Client: My target is a DUF192 domain-containing protein from Synechococcales.

Target sequence: MNPPISNRLARWGALQACLLTLATAVGADQRAPSEPPQFLPIEAEWCLEPAAITTPPAATPCLQLEVPRTPRQYAWGMMGRPPLGALRGMWFRFEPASPVSFWMHRTLVPLDMVFLRGGRVIAIEASAPPCPRLPCPSYGPAEPADGVVELDGGEAERLGIRLGSAAALRWRGTSGRPDQGLASGSRHLSESQPAGPASTSSPPS

Starting nanobody: QVQLVESGGALVQPGGSLRLSCAASGFTGRIRVMRWYRQAPGKEREWVAGMTVSTGTTSYEDSVKGRFTISRDDARNTVYLQMNSLKPEDTAVYYCNVTIDGEYWGQGTQVTVSS

Backbone model:
Amino acid sequence: MNPPISNRLARWGALQACLLTLATAVGADQRAPSEPPQFLPIEAEWCLEPAAITTPPAATPCLQLEVPRTPRQYAWGMMGRPPLGALRGMWFRFEPASPVSFWMHRTLVPLDMVFLRGGRVIAIEASAPPCPRLPCPSYGPAEPADGVVELDGGEAERLGIRLGSAAALRWRGTSGRPDQGLASGSRHLSESQPAGPASTSSPPS
Amino acid sequence: QVQLVESGGALVQPGGSLRLSCAASGFTGRIRVMRWYRQAPGKEREWVAGMTVSTGTTSYEDSVKGRFTISRDDARNTVYLQMNSLKPEDTAVYYCNVTIDGEYWGQGTQVTVSS
């Protein structure tokens, strides 16, 4: 009888998005029963190219994006969420552009992960499957990303979002600029990694 | 415990070549993405090169394209950076970064390009 192998993702919970929520075996799965999924205000939009679809002229379809701002919100991401629905997503921002590692730990539905840099789509992970139990694979492009948009699985294809697509994201109305403080503190979001040396771009703890 | 150990950093003349190595150990599963970063004195850490293992696709920062080549040895879980035509502005501590089940950093190796 082989005992189950305990795969601990040290601080993986803090690396979702740029942070994966650490789901240690210690204290069991603290997040599943006692913490509800997060629902964030829609503060940004990504309007897609109308001419790529069909005629007649119609209102440009725009994704409506929830925007995490705090390290906790980045770590929670889409955990426990039911399907977002058409034209809904979550936009994770990284400033400066950083290596990103996203995972599907405790997500309930497949998600598309659309990786961005410099106003363009640089990679897409289509329909990443839910991962209810560690260990979970991580997804991310080899080059730095300054943003990631998560959509319901299949939405990127349905909406014609492809490698190289323009990604003209903007704040809605007077929602204002991105939270520069948190994005500047993206090192805090990547701090879930083991300490490199003065890897101060990898935050302590 | 995942560990990444860089080696191969040295002092070289402008126009010279170096090959950096990053040996990865202490994990199960496969490395999915391999990257090199560098940090010059007084500057932010910057991305240099990366490889997606499943496709073999590589990408490079513009200032190093054509001079640097990222490669790997899967049997040894080692990633390499071949650096040719080195310039003084390539002087930096070079860091290995990999994605396995998460993101991991090495401790760095110093490269100095000076006459």
């Amino acid at each position: 009888m082989n005992p189950p192998i305990s795969n601990r993702l040290a601080r993986w919970g803090a690396l979702q998005a740029c942070l994966l929520t650490l789901a240690t075996a210690v204290g069991a799965d603290q997040r599943a029963p006692s913490e509800p999924p997060q629902f964030l205000p829609i503060e940004a939009e990504w309007c897609l190219e109308p001419a790529a679809i069909t005629t007649p002229p119609a209102a440009t379809p725009c994704l409506q994006l929830e925007v995490p701002r705090t390290p906790r919100q980045y770590a929670w991401g889409m955990m426990g969420r039911p399907p977002l629905g058409a034209l809904r997503g979550m936009w994770f921002r990284f400033e400066p552009a950083s290596p990103v590692s996203f995972w599907m730990h405790r997500t309930l539905v497949p998600l598309d992960m659309v990786f961005l840099r410099g106003g363009r789509v640089i990679a897409i992970e289509a329909s990443a499957p839910p991962c209810p139990r560690l260990p979970c694979p991580s997804y991310g492009p080899a080059e730095p990303a300054d943003g990631v948009v998560e959509l319901d699985g299949g939405e990127a294809e349905r909406l014609g979002i492809r490698l190289g697509s323009a990604a003209a994201l903007r704040w809605r109305g007077t929602s204002g600029r991105p939270d520069q403080g948190l994005a500047s503190g993206s090192r805090h979001l990547s701090e879930s990694q083991p300490a490199g040396p003065a890897s101060t771009s990898s935050p302590p703890s | 415990q995942v560990q990444l150990v860089e080696s191969g950093g040295a002092l070289v003349q402008p126009g010279g070549s170096l090959r950096l190595s990053c040996a990865a150990s202490g994990f199960t599963g496969r490395i999915r993405v391999m990257r090199w970063y560098r940090q010059a004195p007084g500057k932010e850490r910057e991305w240099v090169a990366g490889m997606t293992v499943s496709t073999g696709t590589t990408s490079y920062e513009d200032s190093v394209k054509g001079r640097f080549t990222i490669s790997r040895d899967d049997a040894r879980n080692t990633v390499y950076l071949q650096m040719n035509s080195l310039k003084p502005e390539d002087t930096a501590v070079y860091y290995c970064n990999v994605t396995i089940d998460g993101e991991y950093w090495g401790q760095g190796t110093q490269v100095t390009v000076s006459s």

Consultant: All structures and effects here are computed, and none has been confirmed by experiment.

Client: Numbering each chain sequentially, is the nanobody's Asn97Arg variant predicted to bind more strongly than the starting design?

Consultant: No, far more weakly. Asn97, in CDR3, has no steady target contact, and with arginine the complex has no reliable placement. A long, charged side chain may not fit here. The starting design remains our baseline.

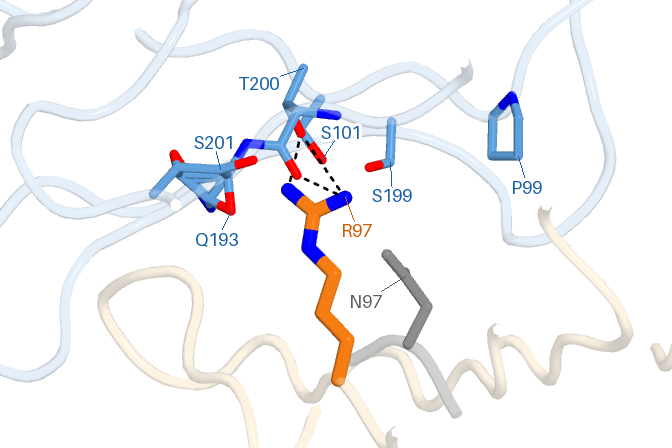
Asn97Arg near the target's Pro99 and Ser101, with the old side chain gray, the new one orange and target residues blue. Throughout, dashed lines are the polar contacts of just the one model drawn; the text goes by what most predictions agree on, which may be fewer bonds.

Client: Is a variant with Arg32Ala and Thr52Val predicted to be better, worse or the same?

Consultant: Far better. In CDR1, Arg32 hydrogen-bonds to the backbone of the target's Ser138, which alanine only grazes. In CDR2, Thr52 brushes the target's Ala142, whereas valine rests against both Pro141 and Ala142. The binder shifts, bringing its Val33 against the target's Gly140 and its Asn97 against Pro99. Swapping a hydroxyl for a methyl plausibly suits the nonpolar patch, but neither mutation is tested alone. Both enter the baseline.

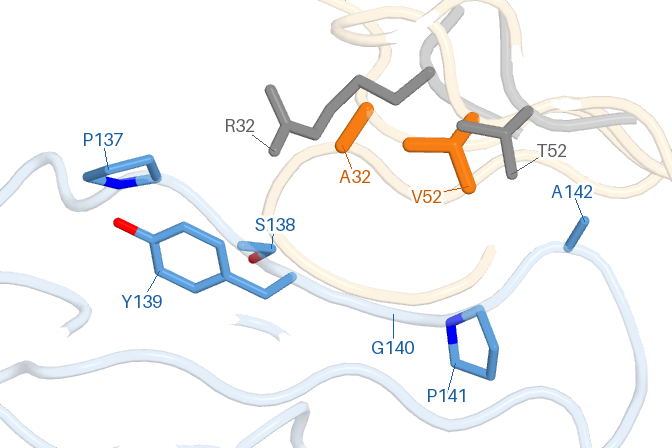
Arg32Ala and Thr52Val with the target's Ser138, Pro141 and Ala142.

Client: Would Val52Ile make the modelled binding worse or better?

Consultant: Worse. Isoleucine meets the same target residues, Pro141 and Ala142, but the binder moves. Its extra carbon may be more than the spot comfortably holds, so valine stays.

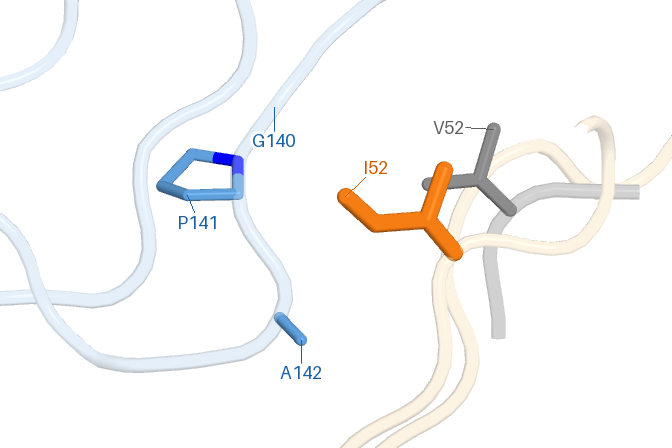
Val52Ile beside the target's Gly140, Pro141 and Ala142.

Client: In this step, are Gly50Val and Asp101His together harmful or helpful to the predicted complex?

Consultant: Very harmful. Gly50 in CDR2 lightly touches the target's Ala142, and Asp101 in CDR3 skims its Ser138. The variant finds no dependable placement. Added bulk at either site could be responsible, and the baseline holds.

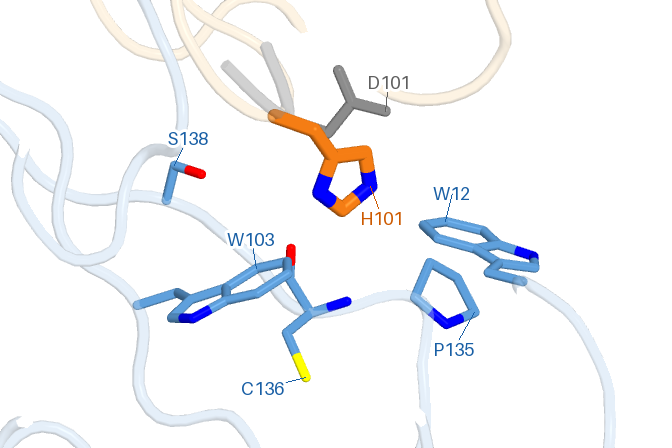
Asp101His, with the variant laid onto the earlier pose, near the target's Trp103 and Ser138.

Client: Do Val33Ala and Val52Ile make a better predicted binder?

Consultant: No, a far worse one, with no convincing docked arrangement. In the baseline, Val33 covers the target's Gly140, and Val52 its Pro141 and Ala142. Val52Ile alone costs less, which suggests that shrinking residue 33 adds to the damage. Both valines stay.

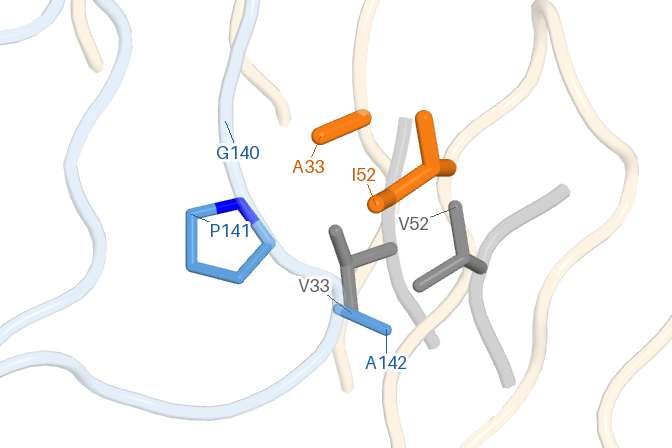
Val33Ala and Val52Ile by the target's Gly140, Pro141 and Ala142.

Client: Is the Thr57Ser and Asp101Ser variant expected to bind more strongly than the baseline?

Consultant: No, about equally. Residue 57 in CDR2 has no steady contact either way, and the new serine at 101 skims the target's Ser138 as aspartate does. A shift costs the binder's Ser59 its hydrogen bond to the target's Glu143, without evident penalty. Neither mutation is kept.

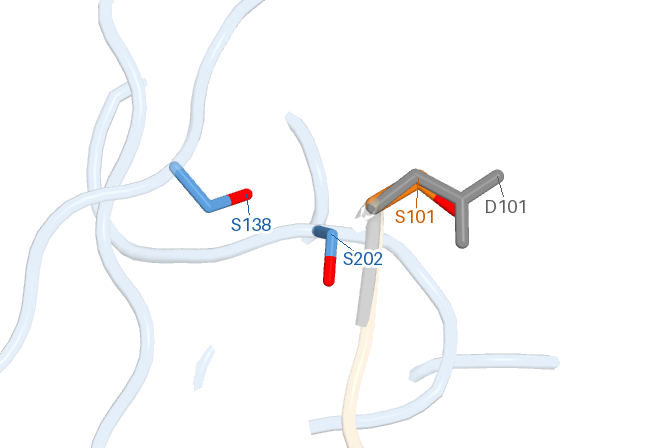
Asp101Ser, with the old binder laid onto the new pose, near the target's Ser138 and Ser202.

Client: Is Ser54Arg predicted to be better, worse or the same?

Consultant: Better. Ser54 in CDR2 makes no lasting contact, while arginine reaches the target's Glu125, on a strand, and forms a salt bridge. That charge pairing is the likely reason, although the binder also shifts and its Trp105 meets the target's Pro203. Arg54 joins the baseline.

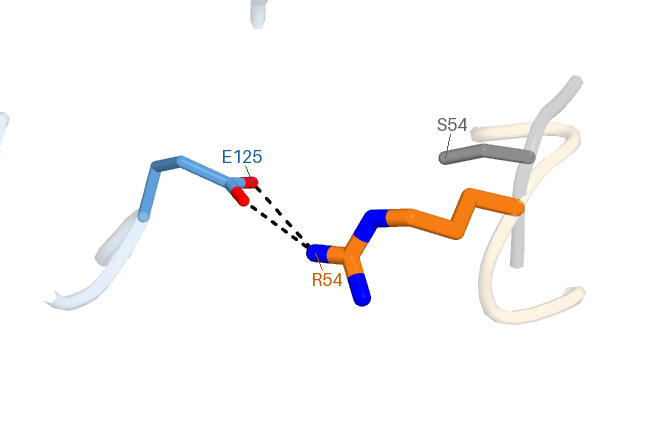
Ser54Arg with the target's Glu125.

Client: Would Met34Gly with Glu103Asn worsen or improve the modelled binding?

Consultant: Improve it. Residue 34 in CDR1 has no steady contact before or after, so any effect is probably indirect. In CDR3, Glu103 lies against the target's Pro99, while the shorter, neutral asparagine hydrogen-bonds to that proline's backbone. The bond may help, but the pose also shifts and the credit can't be divided. Both are carried forward.

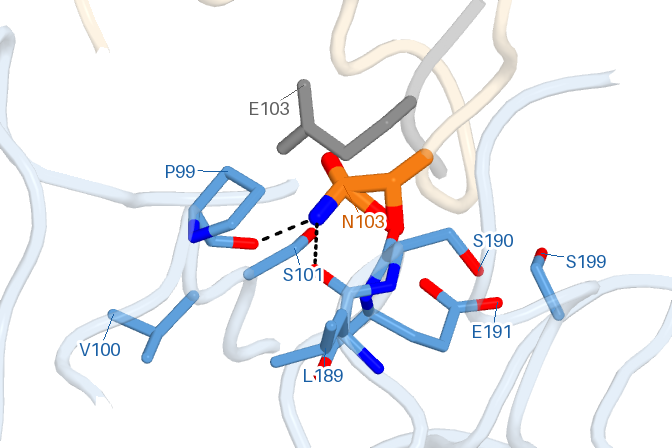
Glu103Asn beside the target's Pro99, Val100 and Ser101.

Client: Are Asn97His and Ile100Phe, both in CDR3, harmful or helpful in the prediction?

Consultant: Harmful. Histidine keeps asparagine's contact with the target's Pro99, and phenylalanine keeps isoleucine's backbone hydrogen bond to its Ser138. However, the binder shifts and its Asn103 loses the bond to Pro99. The rings may displace the loop, so the baseline stands.

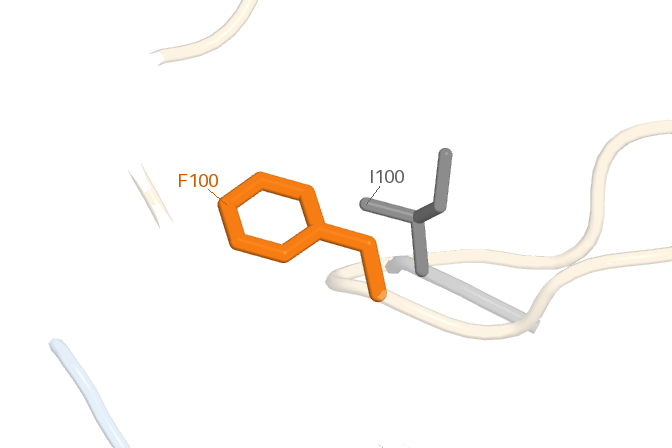
Ile100Phe, with no target residue close enough to be drawn.

Client: Does Met51Phe make this a better predicted binder?

Consultant: No, it's about the same. Either side chain at this CDR2 position only grazes the target's Ala142, so the ring seems to add nothing despite some movement of the binder. Met51 stays.

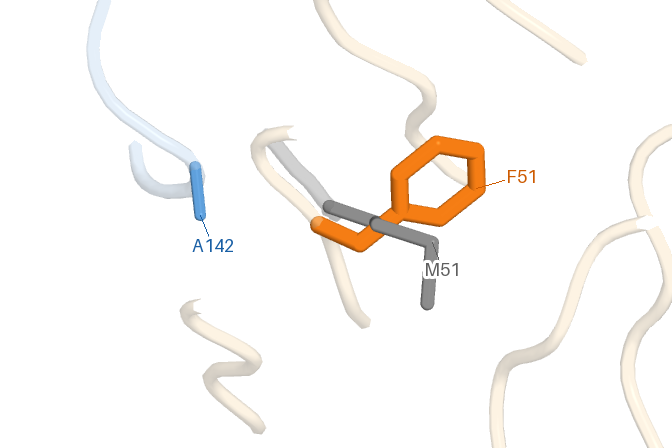
Met51Phe near the target's Ala142.

Client: Is the Arg54Ser and Asn103Ile variant a stronger predicted binder than the baseline?

Consultant: No, roughly equivalent. Serine gives up the salt bridge to the target's Glu125. Isoleucine trades the hydrogen bond to the target's Pro99 for close contact along Pro99, Val100 and Ser101. Since Arg54 helps in the earlier step, this packing may be offsetting its loss, though Asn103Ile is never tested alone. The baseline is unchanged.

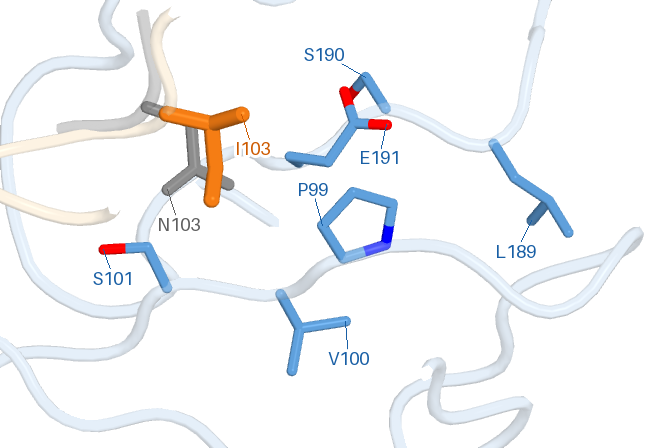
Asn103Ile alongside the target's Pro99, Val100 and Ser101.

Client: Do Asn97Arg and Tyr104Asn come out better, worse or the same in the prediction?

Consultant: Far worse. Asn97 now sits against the target's Pro99, while Tyr104 in CDR3 has no steady partner. The variant cannot be placed reliably. That echoes Asn97Arg alone, making arginine the likelier cause, and both mutations are dropped.

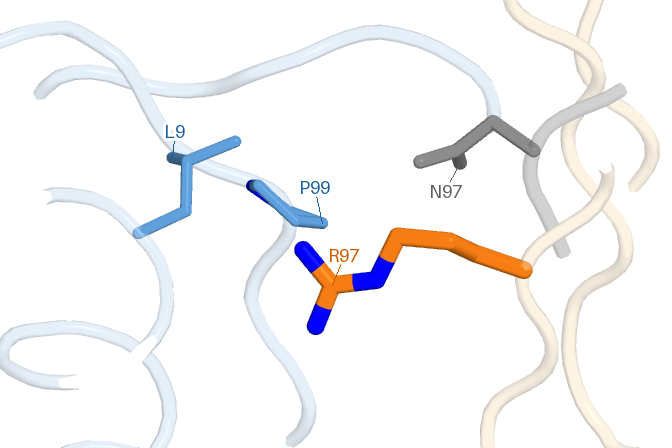
Asn97Arg near the target's Leu9 and Pro99.

Client: Would Thr57Met with Gly102Pro make the expected binding worse or better?

Consultant: Much worse. Residue 57 brushes the target's Ala142 either way. Gly102 in CDR3 grazes the target's Ser101 and Ser138, and proline retains only the Ser138 touch. Such faint contacts hardly explain the drop, but proline may restrict the loop's shape. We keep the baseline.

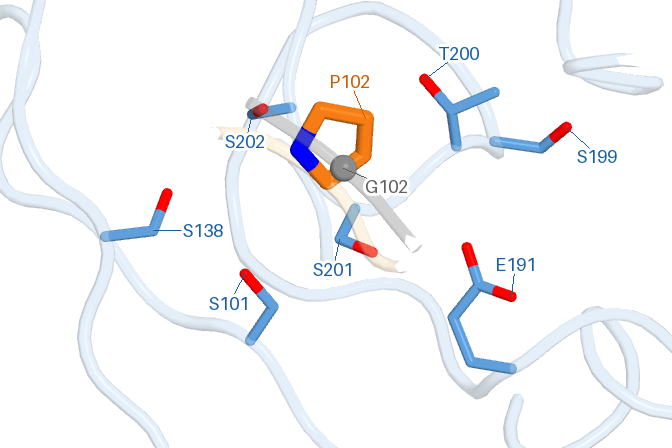
Gly102Pro near the target's Ser101 and Ser138.

Client: Are Gly50Asn and Asp101Arg harmful or helpful to the modelled complex?

Consultant: Very harmful. The baseline's Gly50 just reaches the target's Ala142, and Asp101 its Trp103 and Ser138, but the variant has no trustworthy placement. Again both sites grow together, here with a charge reversal, so I can't assign the blame. Neither is adopted.

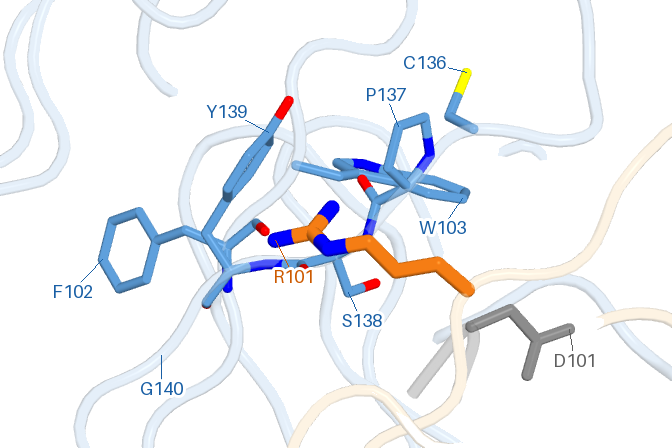
Asp101Arg, with the variant laid onto the earlier pose, near the target's Trp103 and Ser138.

Client: Do Asp101Ser and Tyr104Arg make a better predicted binder?

Consultant: No, it's essentially no different. Serine keeps a light touch on the target's Ser138 and exchanges Trp103 for Pro194. Arginine skims the target's Ser192, where tyrosine has no steady contact. Asp101's charge again appears dispensable, but the baseline stays.

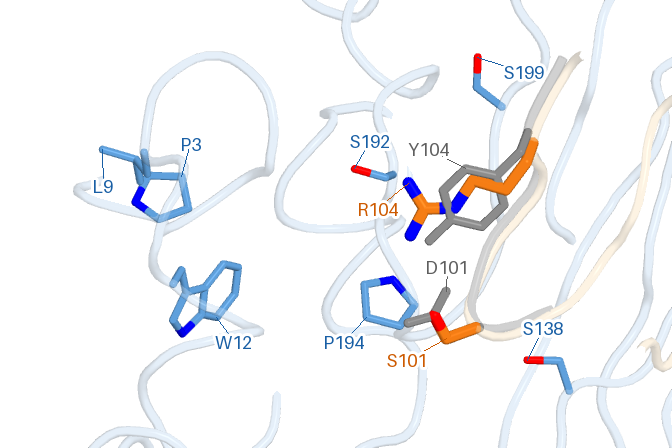
Asp101Ser and Tyr104Arg with the target's Ser138, Ser192 and Pro194.

Client: Is Gly102Pro alone expected to bind more strongly than the baseline?

Consultant: No, far more weakly. Proline brushes the target's Ser101 and Glu191, rather than Ser101 and Ser138, and the binder's Asp101 even gains a backbone hydrogen bond to Ser138. This step shows that proline suffices for a large loss, perhaps because the loop needs backbone angles its ring forbids. Gly102 stays.

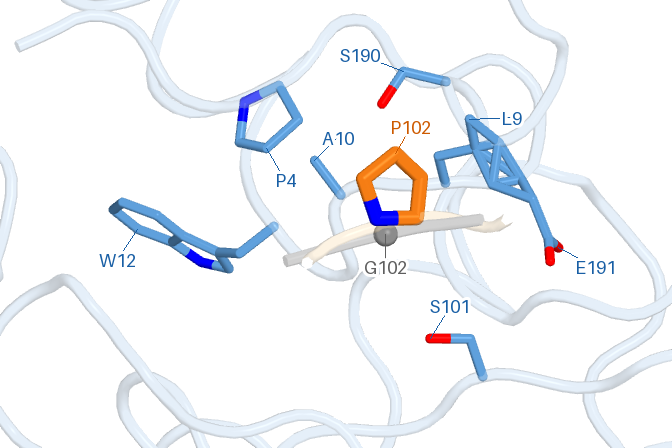
Gly102Pro near the target's Ser101 and Glu191.

Client: Is the variant with Thr99Arg and Asp101Leu predicted to be better, worse or the same?

Consultant: Far worse. Both CDR3 residues start with only faint contacts. Arginine lies along the target's Ser138, Tyr139 and Gly140, hydrogen-bonding to their backbone, and leucine's backbone bonds to the target's Ser101 and Ser138. Yet the binder shifts: Val33 moves from the target's Gly140 to Ala142, Trp47 loses its packing against Ala142, and Val52 leaves Pro141. The new bonds apparently don't repay that disruption, so the baseline holds.

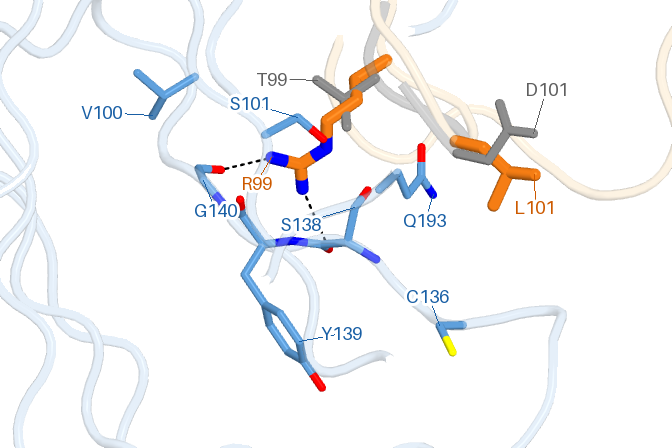
Thr99Arg and Asp101Leu with the target's Ser101, Ser138, Tyr139 and Gly140.

Client: Would Val33Ile make the computed binding worse or better?

Consultant: Neither. Isoleucine covers the target's Gly140 as valine does. The binder's Thr99 gains contact with the target's Ser101, while its Arg35 loses a hydrogen bond to the backbone of Pro141. These may cancel, and Val33 stays.

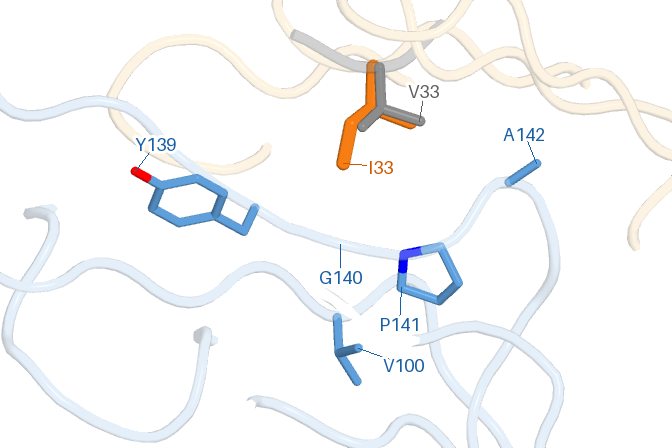
Val33Ile near the target's Gly140 and Pro141.

Client: Which design is best overall?

Consultant: The one carrying Arg32Ala, Met34Gly, Thr52Val, Ser54Arg and Glu103Asn. It is predicted to bind far better than the starting design, with a confidently modelled interface.

Its sequence is: QVQLVESGGALVQPGGSLRLSCAASGFTGRIAVGRWYRQAPGKEREWVAGMVVRTGTTSYEDSVKGRFTISRDDARNTVYLQMNSLKPEDTAVYYCNVTIDGNYWGQGTQVTVSS

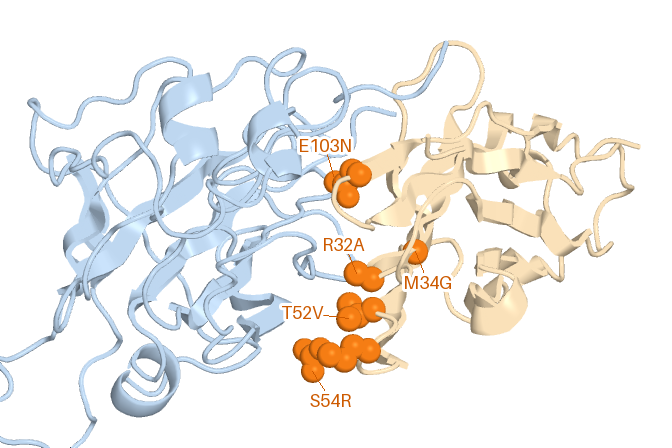
The whole final complex, with the target pale blue, the binder pale orange and side chains that differ from the start as orange spheres.

Client: What does this target want from a binder?

Consultant: The predictions favor a close fit to two loop segments. Along the target's Gly140 to Pro144, they favor nonpolar side chains: valine or isoleucine at binder position 33, valine rather than isoleucine at 52, and the framework's Trp47. The binder's Ser59 adds a hydrogen bond to the target's Glu143.

On the other segment, the target's Pro99 is surrounded by the binder's Arg35, Tyr37, Asn97 and Trp105. Binder position 103 bonds to that proline's backbone as asparagine, though isoleucine may also serve. Exposed target backbone offers further anchors: Val100 and Pro141 for Arg35, Ala142 for Trp47, and Ser138 for the backbone of Ile100. Arginine at binder position 54 is favored, probably for pairing with the target's Glu125.

In the binder, the predictions argue against arginine at 97 and proline at 102. Alanine at 33, rings at 97 and 100, and larger residues at 50, 99 and 101 are suspect too, although they are tested only in pairs. Extra hydrogen bonds appear to be a poor trade when they pull the binder off its nonpolar contacts.